# Shaping a minibinder against a bacterial FMN reductase-like protein

The target was a bacterial protein containing an NADPH-dependent FMN reductase-like domain. Its binding site combined a glycine-rich loop, neighbouring loops, and helical turns bearing both nonpolar and charged side chains.

Target sequence: MPQRPALAVITASTRDGRFGPVVADWFSARAEEHGAFAVRRVDLADPALDFPAAVDSADAFAVVTPEYNHGYPGPLKEAVDSVHTGWIAKPVGFVSYGGLSGGLRAVEQLRVVFAELHAVTVRDTVSFHGAHVQFREGRAQDADPAAKKLLTTLHWWASALVPVRGSYPA

Starting minibinder, 68 residues long: QKVDFDPYDFASEEEAQRVFADVLKEVADGNIDFLEEFDDDEIRALLEYAKEQGNEEAQRLLEEYLRR

The two are predicted to dock like this:
């Protein structure tokens, strides 16, 4: 049977008390229930992480990111920049949040970064306004349809690109 | 002064008011550790919303938090 493509769920925040792992746990569970991907957790705060190897081995990405000061976290930019070719011809989706914002401005800035790296970003996103309260009150499941749509689209792109990305024109 | 919701990318004013109210209730209940994920501008917007709503407990806690 063909292997499922690998999805790297990247936790982009690294500071103490961060909420990223909660959101990443939620999205990873949605991805496991969806069933289309072999799900891999990639936590930028993990000191043992070989991030370039994690990127190289993945077929698709879900970037779980807060919005800090209208932007994405500095450590995420450094991690993304540490990998030159592992992004090429791979789809990237976003799961974003903020304190009050949904993190969509951080997402739009990241689309430009990934375009430079020859990745394709998926139009649909998962976004949480007031994420802490939504998760504490058990309302994260209201985003289940958005997660399903994102995962379905990510899988479509990954399935289309895996067979051909070795021939991507540089 | 009325809080401007536009900077926070809400889909509607109704959604914005709901989210602000939910967050403000959590603050008024004394749970403020989650504010570490908030930008300072967001905390100030919450404070202005607390003043608009007459939520004196949330106002007090947010003012104290901003002095940290």
């Amino acid at each position: 049977m063909p292997q499922r493509p690998a999805l790297a769920v990247i936790t982009a925040s690294t500071r103490d008390g961060r909420f990223g792992p909660v959101v990443a746990d939620w999205f990873s569970a949605r991805a496991e229930e969806h069933g289309a991907f072999a799900v891999r957790r990639v936590d930028l705060a993990d000191p043992a992480l070989d991030f370039p190897a994690a990127v190289d081995s993945a077929d698709a990405f879900a970037v779980v990111t807060p919005e800090y000061n209208h932007g994405y976290p500095g450590p995420l930019k450094e991690a993304v920049d540490s990998v030159h070719t592992g992004w090429i011809a791979k789809p990237v989706g976003f799961v974003s949040y903020g304190g009050l914002s949904g993190g969509l401005r951080a997402v739009e800035q990241l689309r430009v970064v990934f375009a430079e790296l020859h990745a394709v970003t998926v139009r649909d996103t998962v976004s949480f306004h007031g994420a802490h309260v939504q998760f504490r009150e058990g309302r994260a499941q209201d985003a289940d349809p958005a997660a399903k749509k994102l995962l379905t689209t990510l899988h479509w792109w990954a399935s289309a690109l895996v067979p051909v990305r070795g021939s991507y024109p540089a | 002064q009325k809080v401007d919701f536009d900077p926070y990318d809400f889909a509607s004013e109704e959604e914005a008011q709901r989210v602000f109210a939910d967050v403000l209730k959590e603050v008024a209940d004394g749970n403020i550790d989650f504010l570490e994920e908030f930008d300072d501008d967001e905390i100030r917007a919450l404070l202005e919303y607390a003043k608009e709503q007459g939520n004196e407990e949330a106002q007090r806690l947010l003012e104290e938090y901003l002095r940290r």

All structures and binding effects described here were predicted by computation, and none was measured in a laboratory. In each round, a script made changes to the best design so far, called the template.

## Round 1: Pro7 to Ala and Phe10 to His

Changing Pro7 to Ala and Phe10 to His was predicted to be detrimental to binding. Both sat in the binder's opening loop, where the backbone of Pro7 had hydrogen-bonded to target Arg105 and Phe10 had rested against target His129. The variant could not be placed reliably on the target. A looser loop or a more polar ring may have been responsible, and the starting design remained the template.

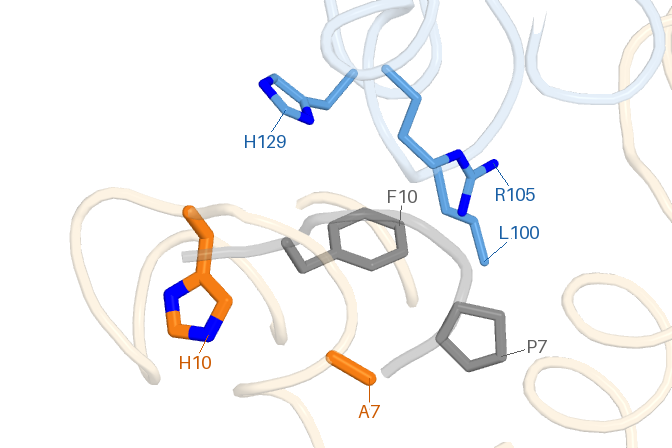
Phe10 to His and Pro7 to Ala, with old side chains gray, new ones orange, and target Leu100, Arg105 and His129 blue. In every panel, a dashed line is a polar contact in that particular model; a bond that most other predictions lack is treated as absent in the text.

## Round 2: Phe20 to Leu and Leu46 to Asp

The pairing of Phe20 to Leu with Leu46 to Asp was a loser for predicted binding and was dropped. From the binder's first and third helices, the original residues had converged on target Leu100. No dependable arrangement emerged for the variant, but a smaller side chain and a new charge plausibly spoiled the nonpolar shelter around that leucine.

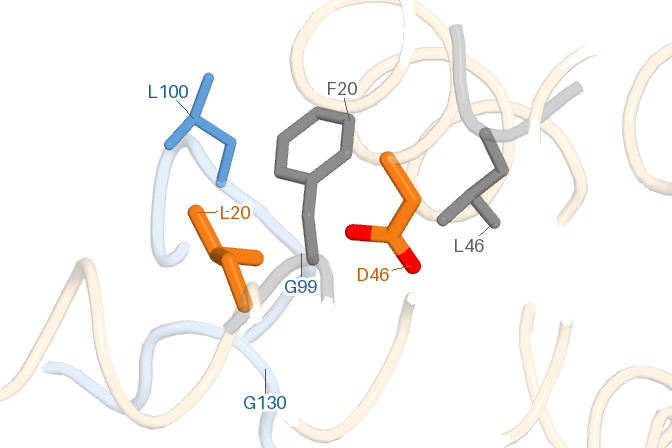
Phe20 to Leu and Leu46 to Asp, with target Gly99, Leu100 and Gly130.

## Round 3: Asp9 to Asn and Phe38 to Ala

The variant with Asp9 to Asn and Phe38 to Ala was predicted to engage the target less strongly than the template did. Binder Asp9 had hydrogen-bonded to target His129 and the backbone of Gly102 and Leu104, while binder Phe38, in another loop, had covered target Gly99 and Leu100. The variant's position was uncertain, and either the lost charge or the lost ring could have mattered. Neither change was kept.

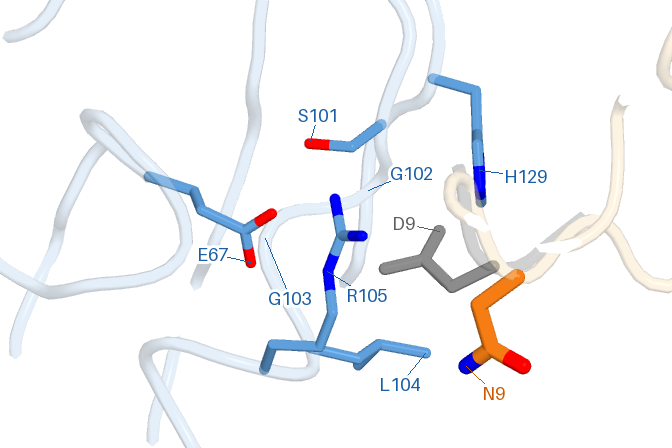
Asp9 to Asn, overlaid on the template's pose, with target Glu67, Ser101 through Arg105, and His129.

## Round 4: Glu15 to His, Glu26 to Phe and Phe38 to Tyr

Together, Glu15 to His, Glu26 to Phe and Phe38 to Tyr were highly beneficial to predicted binding. In the binder's first helix, His15 settled against target His129, which the glutamate had only grazed. Further along, binder Glu26 had formed a salt bridge with target Arg136 but lay near the like charge of target Glu137. Phe26 gave up that bridge and lay against target Val133, Arg136 and Glu137, probably relieving repulsion while covering their nonpolar portions.

Binder Tyr38 preserved the ring's contacts and added a hydrogen bond to the backbone of target Gly99. Elsewhere, binder Asp22 no longer crowded target Glu137, although binder Val23 lost contact with target Leu100 and binder Asp39 lost its bond to target Asn69. No single change could be credited, and all three entered the template.

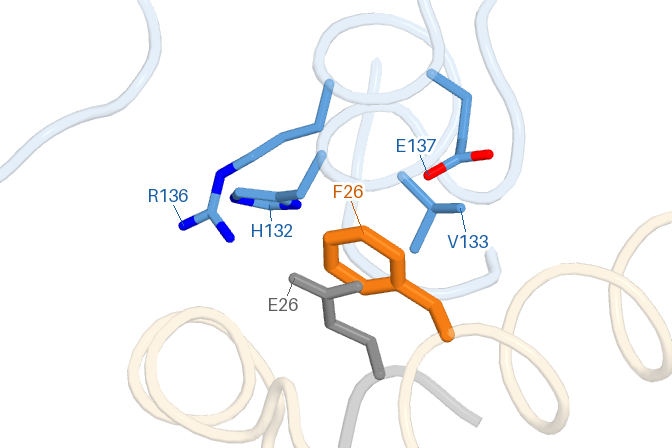
Glu26 to Phe, with target His132, Val133, Arg136 and Glu137.

## Round 5: Pro7 to Lys and Val27 to Ile

Pro7 to Lys with Val27 to Ile was a winner for predicted binding, and both were carried forward. Binder Lys7 kept the backbone hydrogen bond to target Arg105, and position 27, in the first helix, made no lasting contact before or after. Binder Asp9 gained a bond to the backbone of target Gly103, while binder Tyr8 lost one to target His129. The loop may have settled differently, but the contacts did not clearly explain the gain.

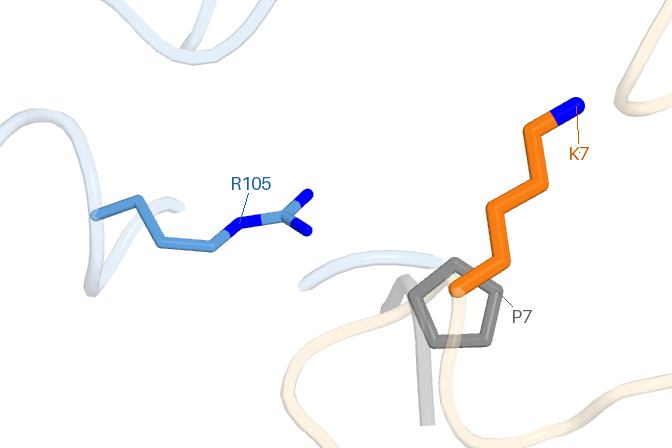
Pro7 to Lys, with target Arg105.

## Round 6: Lys7 to Gln and Phe34 to Leu

With Lys7 to Gln and Phe34 to Leu, the binder was predicted to engage the target far less strongly than the template did. In the binder's second helix, Leu34 still touched target His132 and Val133, as the ring had. Binder Gln7, however, only brushed target Arg105, without the backbone bond, and binder Asp9 lost its contact with target Ser101 and its bond to Gly102. Binder Tyr8 regained its bond to target His129. A shifted loop or the loss of a broad aromatic face may explain the result, and both changes were discarded.

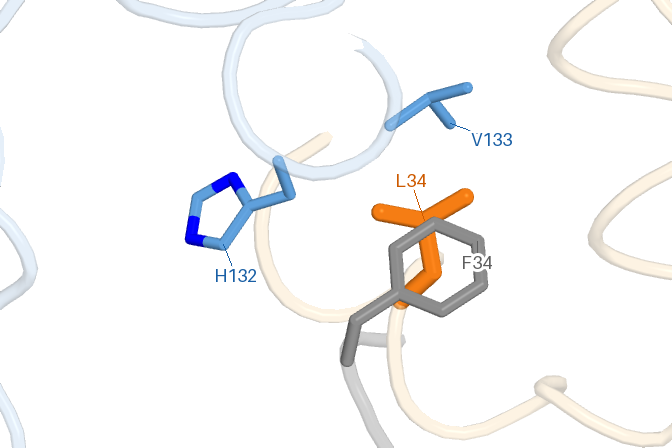
Phe34 to Leu, with target His132 and Val133.

## Round 7: Phe34 to Val and Tyr38 to Gln

For modelled binding, Phe34 to Val with Tyr38 to Gln was detrimental. Binder Val34 reached target His132 but no longer Val133. Binder Gln38 stayed against target Gly99 but lost both the hydrogen bond there and the contact with target Leu100. A new salt bridge between binder Asp33 and target Arg136 apparently could not make up for the missing rings, so the template stood.

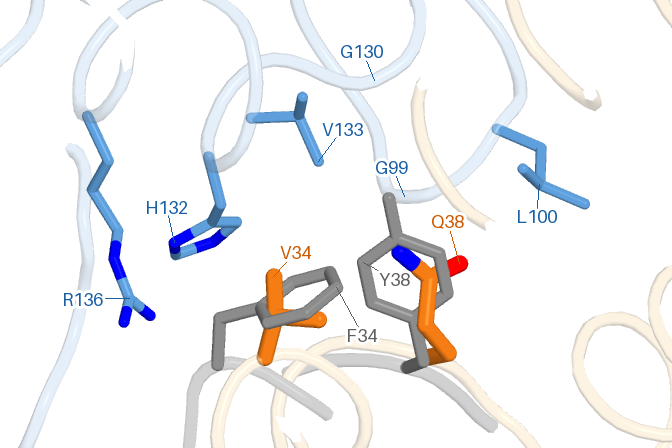
Tyr38 to Gln and Phe34 to Val, with target Gly99, Leu100, His132, Val133 and Arg136.

## Round 8: Asp22 to Asn and Glu37 to Tyr

The combination of Asp22 to Asn and Glu37 to Tyr came out a winner for computed binding. Binder Glu37, in the second helix, had paired with target Arg15 and touched His132. Tyr37 kept the histidine contact, spread over target Arg18 and Phe19, and hydrogen-bonded to the backbone of target Gly17. In the first helix, binder Asn22 gave up a salt bridge with target Arg139 and made only glancing contacts. The tyrosine's wider reach probably outweighed the lost charge pairs, although it was not tested alone. Both changes joined the template.

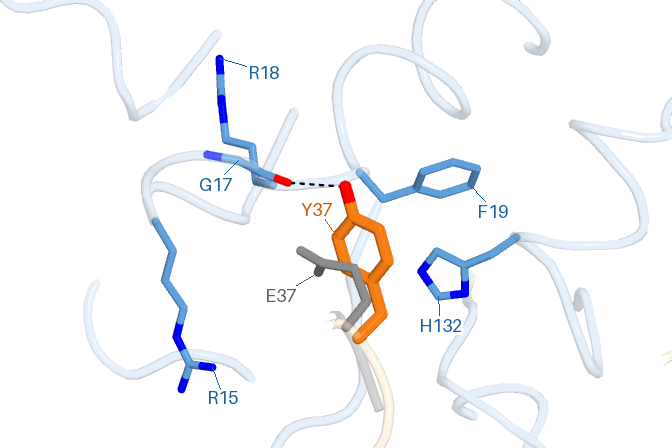
Glu37 to Tyr, with target Arg15, Gly17, Arg18, Phe19 and His132.

## Round 9: Phe34 to Met and Tyr37 to Arg

The variant carrying Phe34 to Met and Tyr37 to Arg was predicted to hold the target far more weakly than the template did, and was set aside. The two rings had covered target Arg18, Phe19, His132 and Val133, whereas the variant found no convincing placement. Flexible chains may have filled this space poorly, and the new arginine may have been repelled by target Arg15 and Arg18.

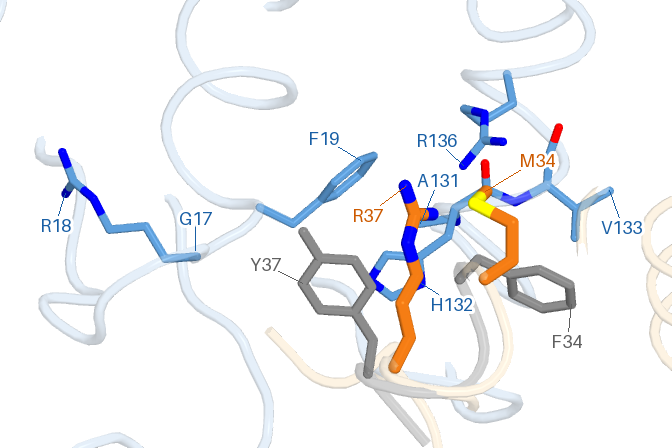
Tyr37 to Arg and Phe34 to Met, overlaid on the template's pose, with target Arg18, Phe19, His132 and Val133.

## Round 10: Asp9 to Phe and Lys51 to Arg

Changing Asp9 to Phe and Lys51 to Arg was detrimental to predicted binding. In the template, Asp9 hydrogen-bonded to target His129 and the backbone of Gly102, Gly103 and Leu104, and formed a salt bridge with target Arg105. Phe9 merely leaned on target Leu104 and Arg105, and binder Lys7 and Tyr38 also lost their hydrogen bonds to the target. Position 51, in the binder's third helix, made no persistent contact in either form, so the missing carboxylate was the likelier cause. The template was retained.

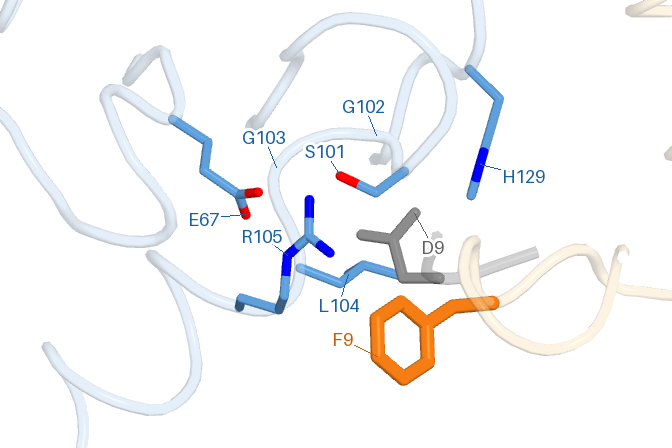
Asp9 to Phe, with target Glu67, Ser101 through Arg105, and His129.

## Round 11: Tyr38 to Ala and Glu42 to Val

Tyr38 to Ala with Glu42 to Val was a heavy loser for predicted binding and went no further. Binder Tyr38 and Glu42, the latter in the third helix, had both pressed against target Gly99 and Leu100 and hydrogen-bonded to the backbone there. The variant's contacts could not be established, but neither new side chain can form such bonds, which may account for the loss.

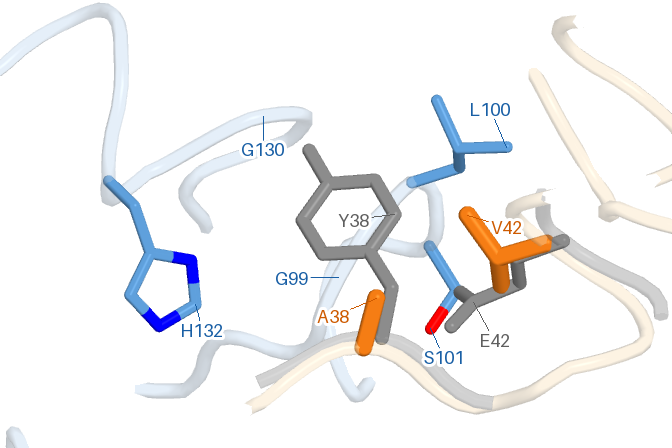
Tyr38 to Ala and Glu42 to Val, overlaid on the template's pose, with target Gly99, Leu100 and Ser101.

## Round 12: Tyr8 to Ile and Glu42 to Lys

With Tyr8 to Ile and Glu42 to Lys, the binder was expected to engage the target far less strongly than the template did. Binder Tyr8 had lain against target Leu100, whose backbone bonded to binder Glu42. No reliable complex emerged. A lysine side chain cannot accept a hydrogen bond from a backbone amide, which suggests one cause, though the lost ring may have contributed. Neither change was adopted.

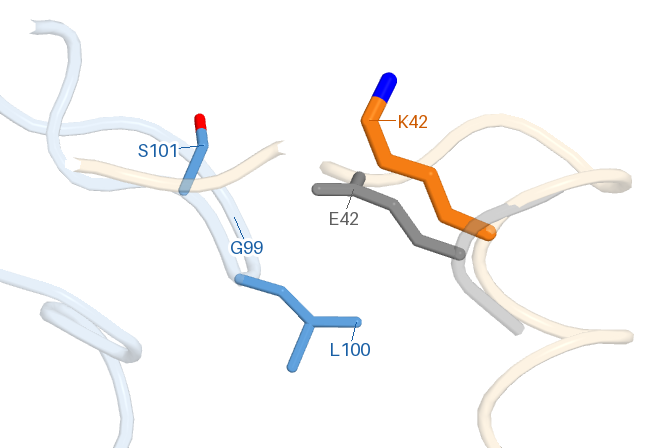
Glu42 to Lys, overlaid on the template's pose, with target Gly99, Leu100 and Ser101.

## Round 13: Phe26 to Leu and Glu42 to Arg

For computed binding, Phe26 to Leu with Glu42 to Arg was severely detrimental, and the template stayed as it was. The variant's orientation was unresolved. Leucine offered less surface to target Val133, Arg136 and Glu137 than the ring had, while arginine reversed the charge beside the backbone of target Leu100. Either effect could have contributed.

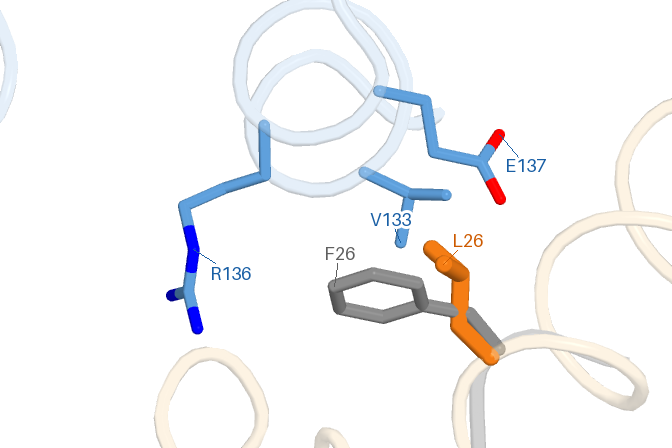
Phe26 to Leu, overlaid on the template's pose, with target Val133, Arg136 and Glu137.

## Round 14: His15 to Thr and Asn22 to Tyr

The pairing of His15 to Thr and Asn22 to Tyr was a loser for modelled binding. Binder Tyr22 rested on target Arg139, which the asparagine had scarcely reached, but the shorter Thr15 lost hold of target His129. Binder Asp9 also stopped packing against that histidine, and binder Phe10 drew away from target Leu100. These losses seemingly outweighed the new contact, and both changes were dropped.

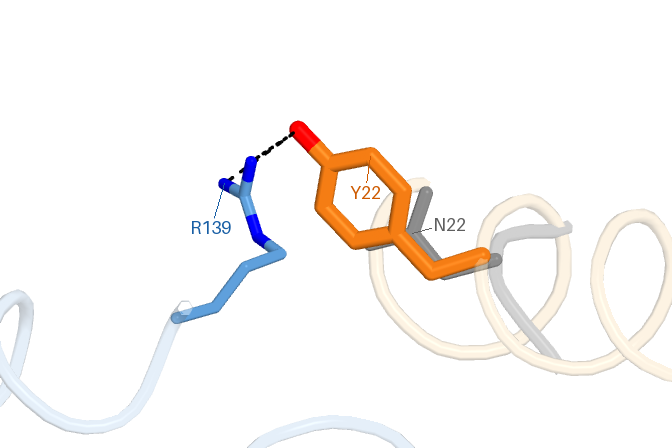
Asn22 to Tyr, with target Arg139.

## Round 15: Phe26 to Lys and Glu42 to His

The variant with Phe26 to Lys and Glu42 to His was predicted to engage the target much less strongly than the template did, and was not kept. It could not be positioned with any certainty. Lysine replaced a ring with a positive charge near target Arg136, and histidine probably could not reproduce the glutamate's bond to the backbone of target Leu100.

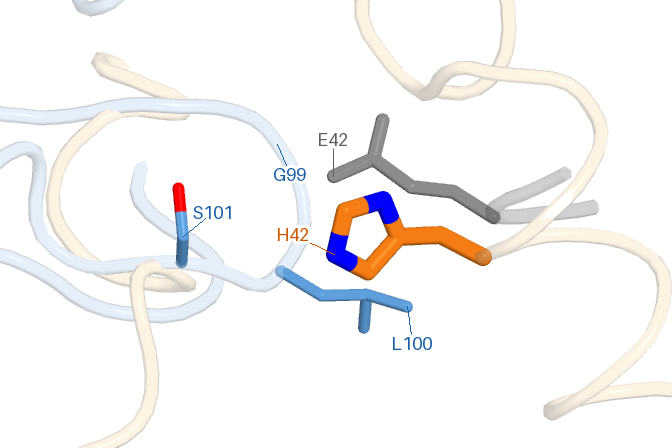
Glu42 to His, overlaid on the template's pose, with target Gly99, Leu100 and Ser101.

## Round 16: Lys7 to Ala and Asp9 to Leu

Changing Lys7 to Ala and Asp9 to Leu was strongly detrimental to predicted binding. Binder Ala7 kept the backbone bond to target Arg105. Leu9, like the earlier phenylalanine, touched target Leu104 and Arg105 without any of the aspartate's polar bonds, and binder Tyr38 again lost its bond to target Gly99. This pointed to the carboxylate, without excluding a role for the lysine side chain. The template was unchanged.

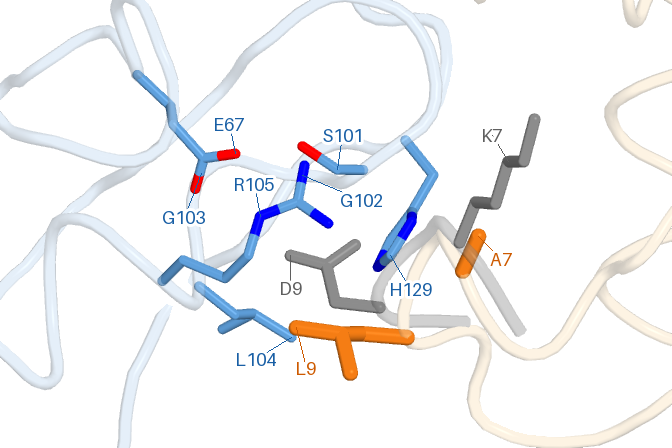
Asp9 to Leu and Lys7 to Ala, with target Glu67, Ser101 through Arg105, and His129.

## What the target wants from a binder

The best design came from round 8, and its predicted binding was far better than that of the starting design. It carried Pro7 to Lys, Glu15 to His, Asp22 to Asn, Glu26 to Phe, Val27 to Ile, Glu37 to Tyr and Phe38 to Tyr, and its interface was modelled with confidence.

Final sequence: QKVDFDKYDFASEEHAQRVFANVLKFIADGNIDFLEYYDDDEIRALLEYAKEQGNEEAQRLLEEYLRR

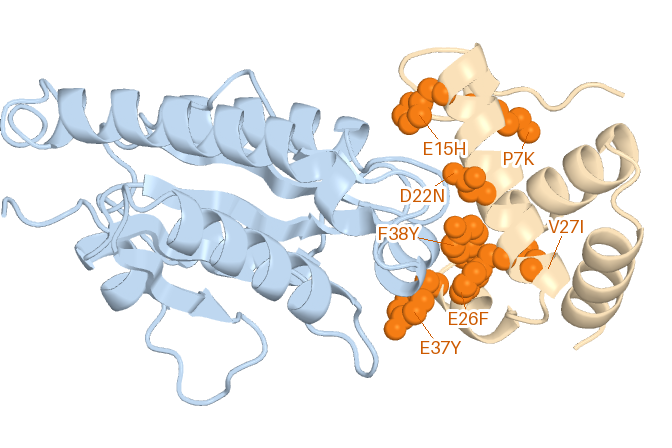
The final complex, with the target pale blue, the binder pale orange, and side chains that differ from the start as orange spheres.

The predictions favored a binder that gripped the backbone of the target's glycine-rich loop, using aspartate at position 9, tyrosine at 38 and glutamate at 42. Binder Tyr8, Phe10, Phe20 and Leu46 supplied nonpolar surface around target Leu100. Rings were also favored at binder positions 26 and 34, against the target helix bearing Val133, at 37, against target Arg18 and Phe19, and at 15, against target His129.

Variants fared worse in the predictions when they replaced the carboxylates at 9 or 42, exchanged these rings for smaller or flexible chains, or put a charge at 46. Salt bridges from positions 22, 26 and 37, by contrast, appeared dispensable. Because every round combined changes, each of these preferences remains an inference.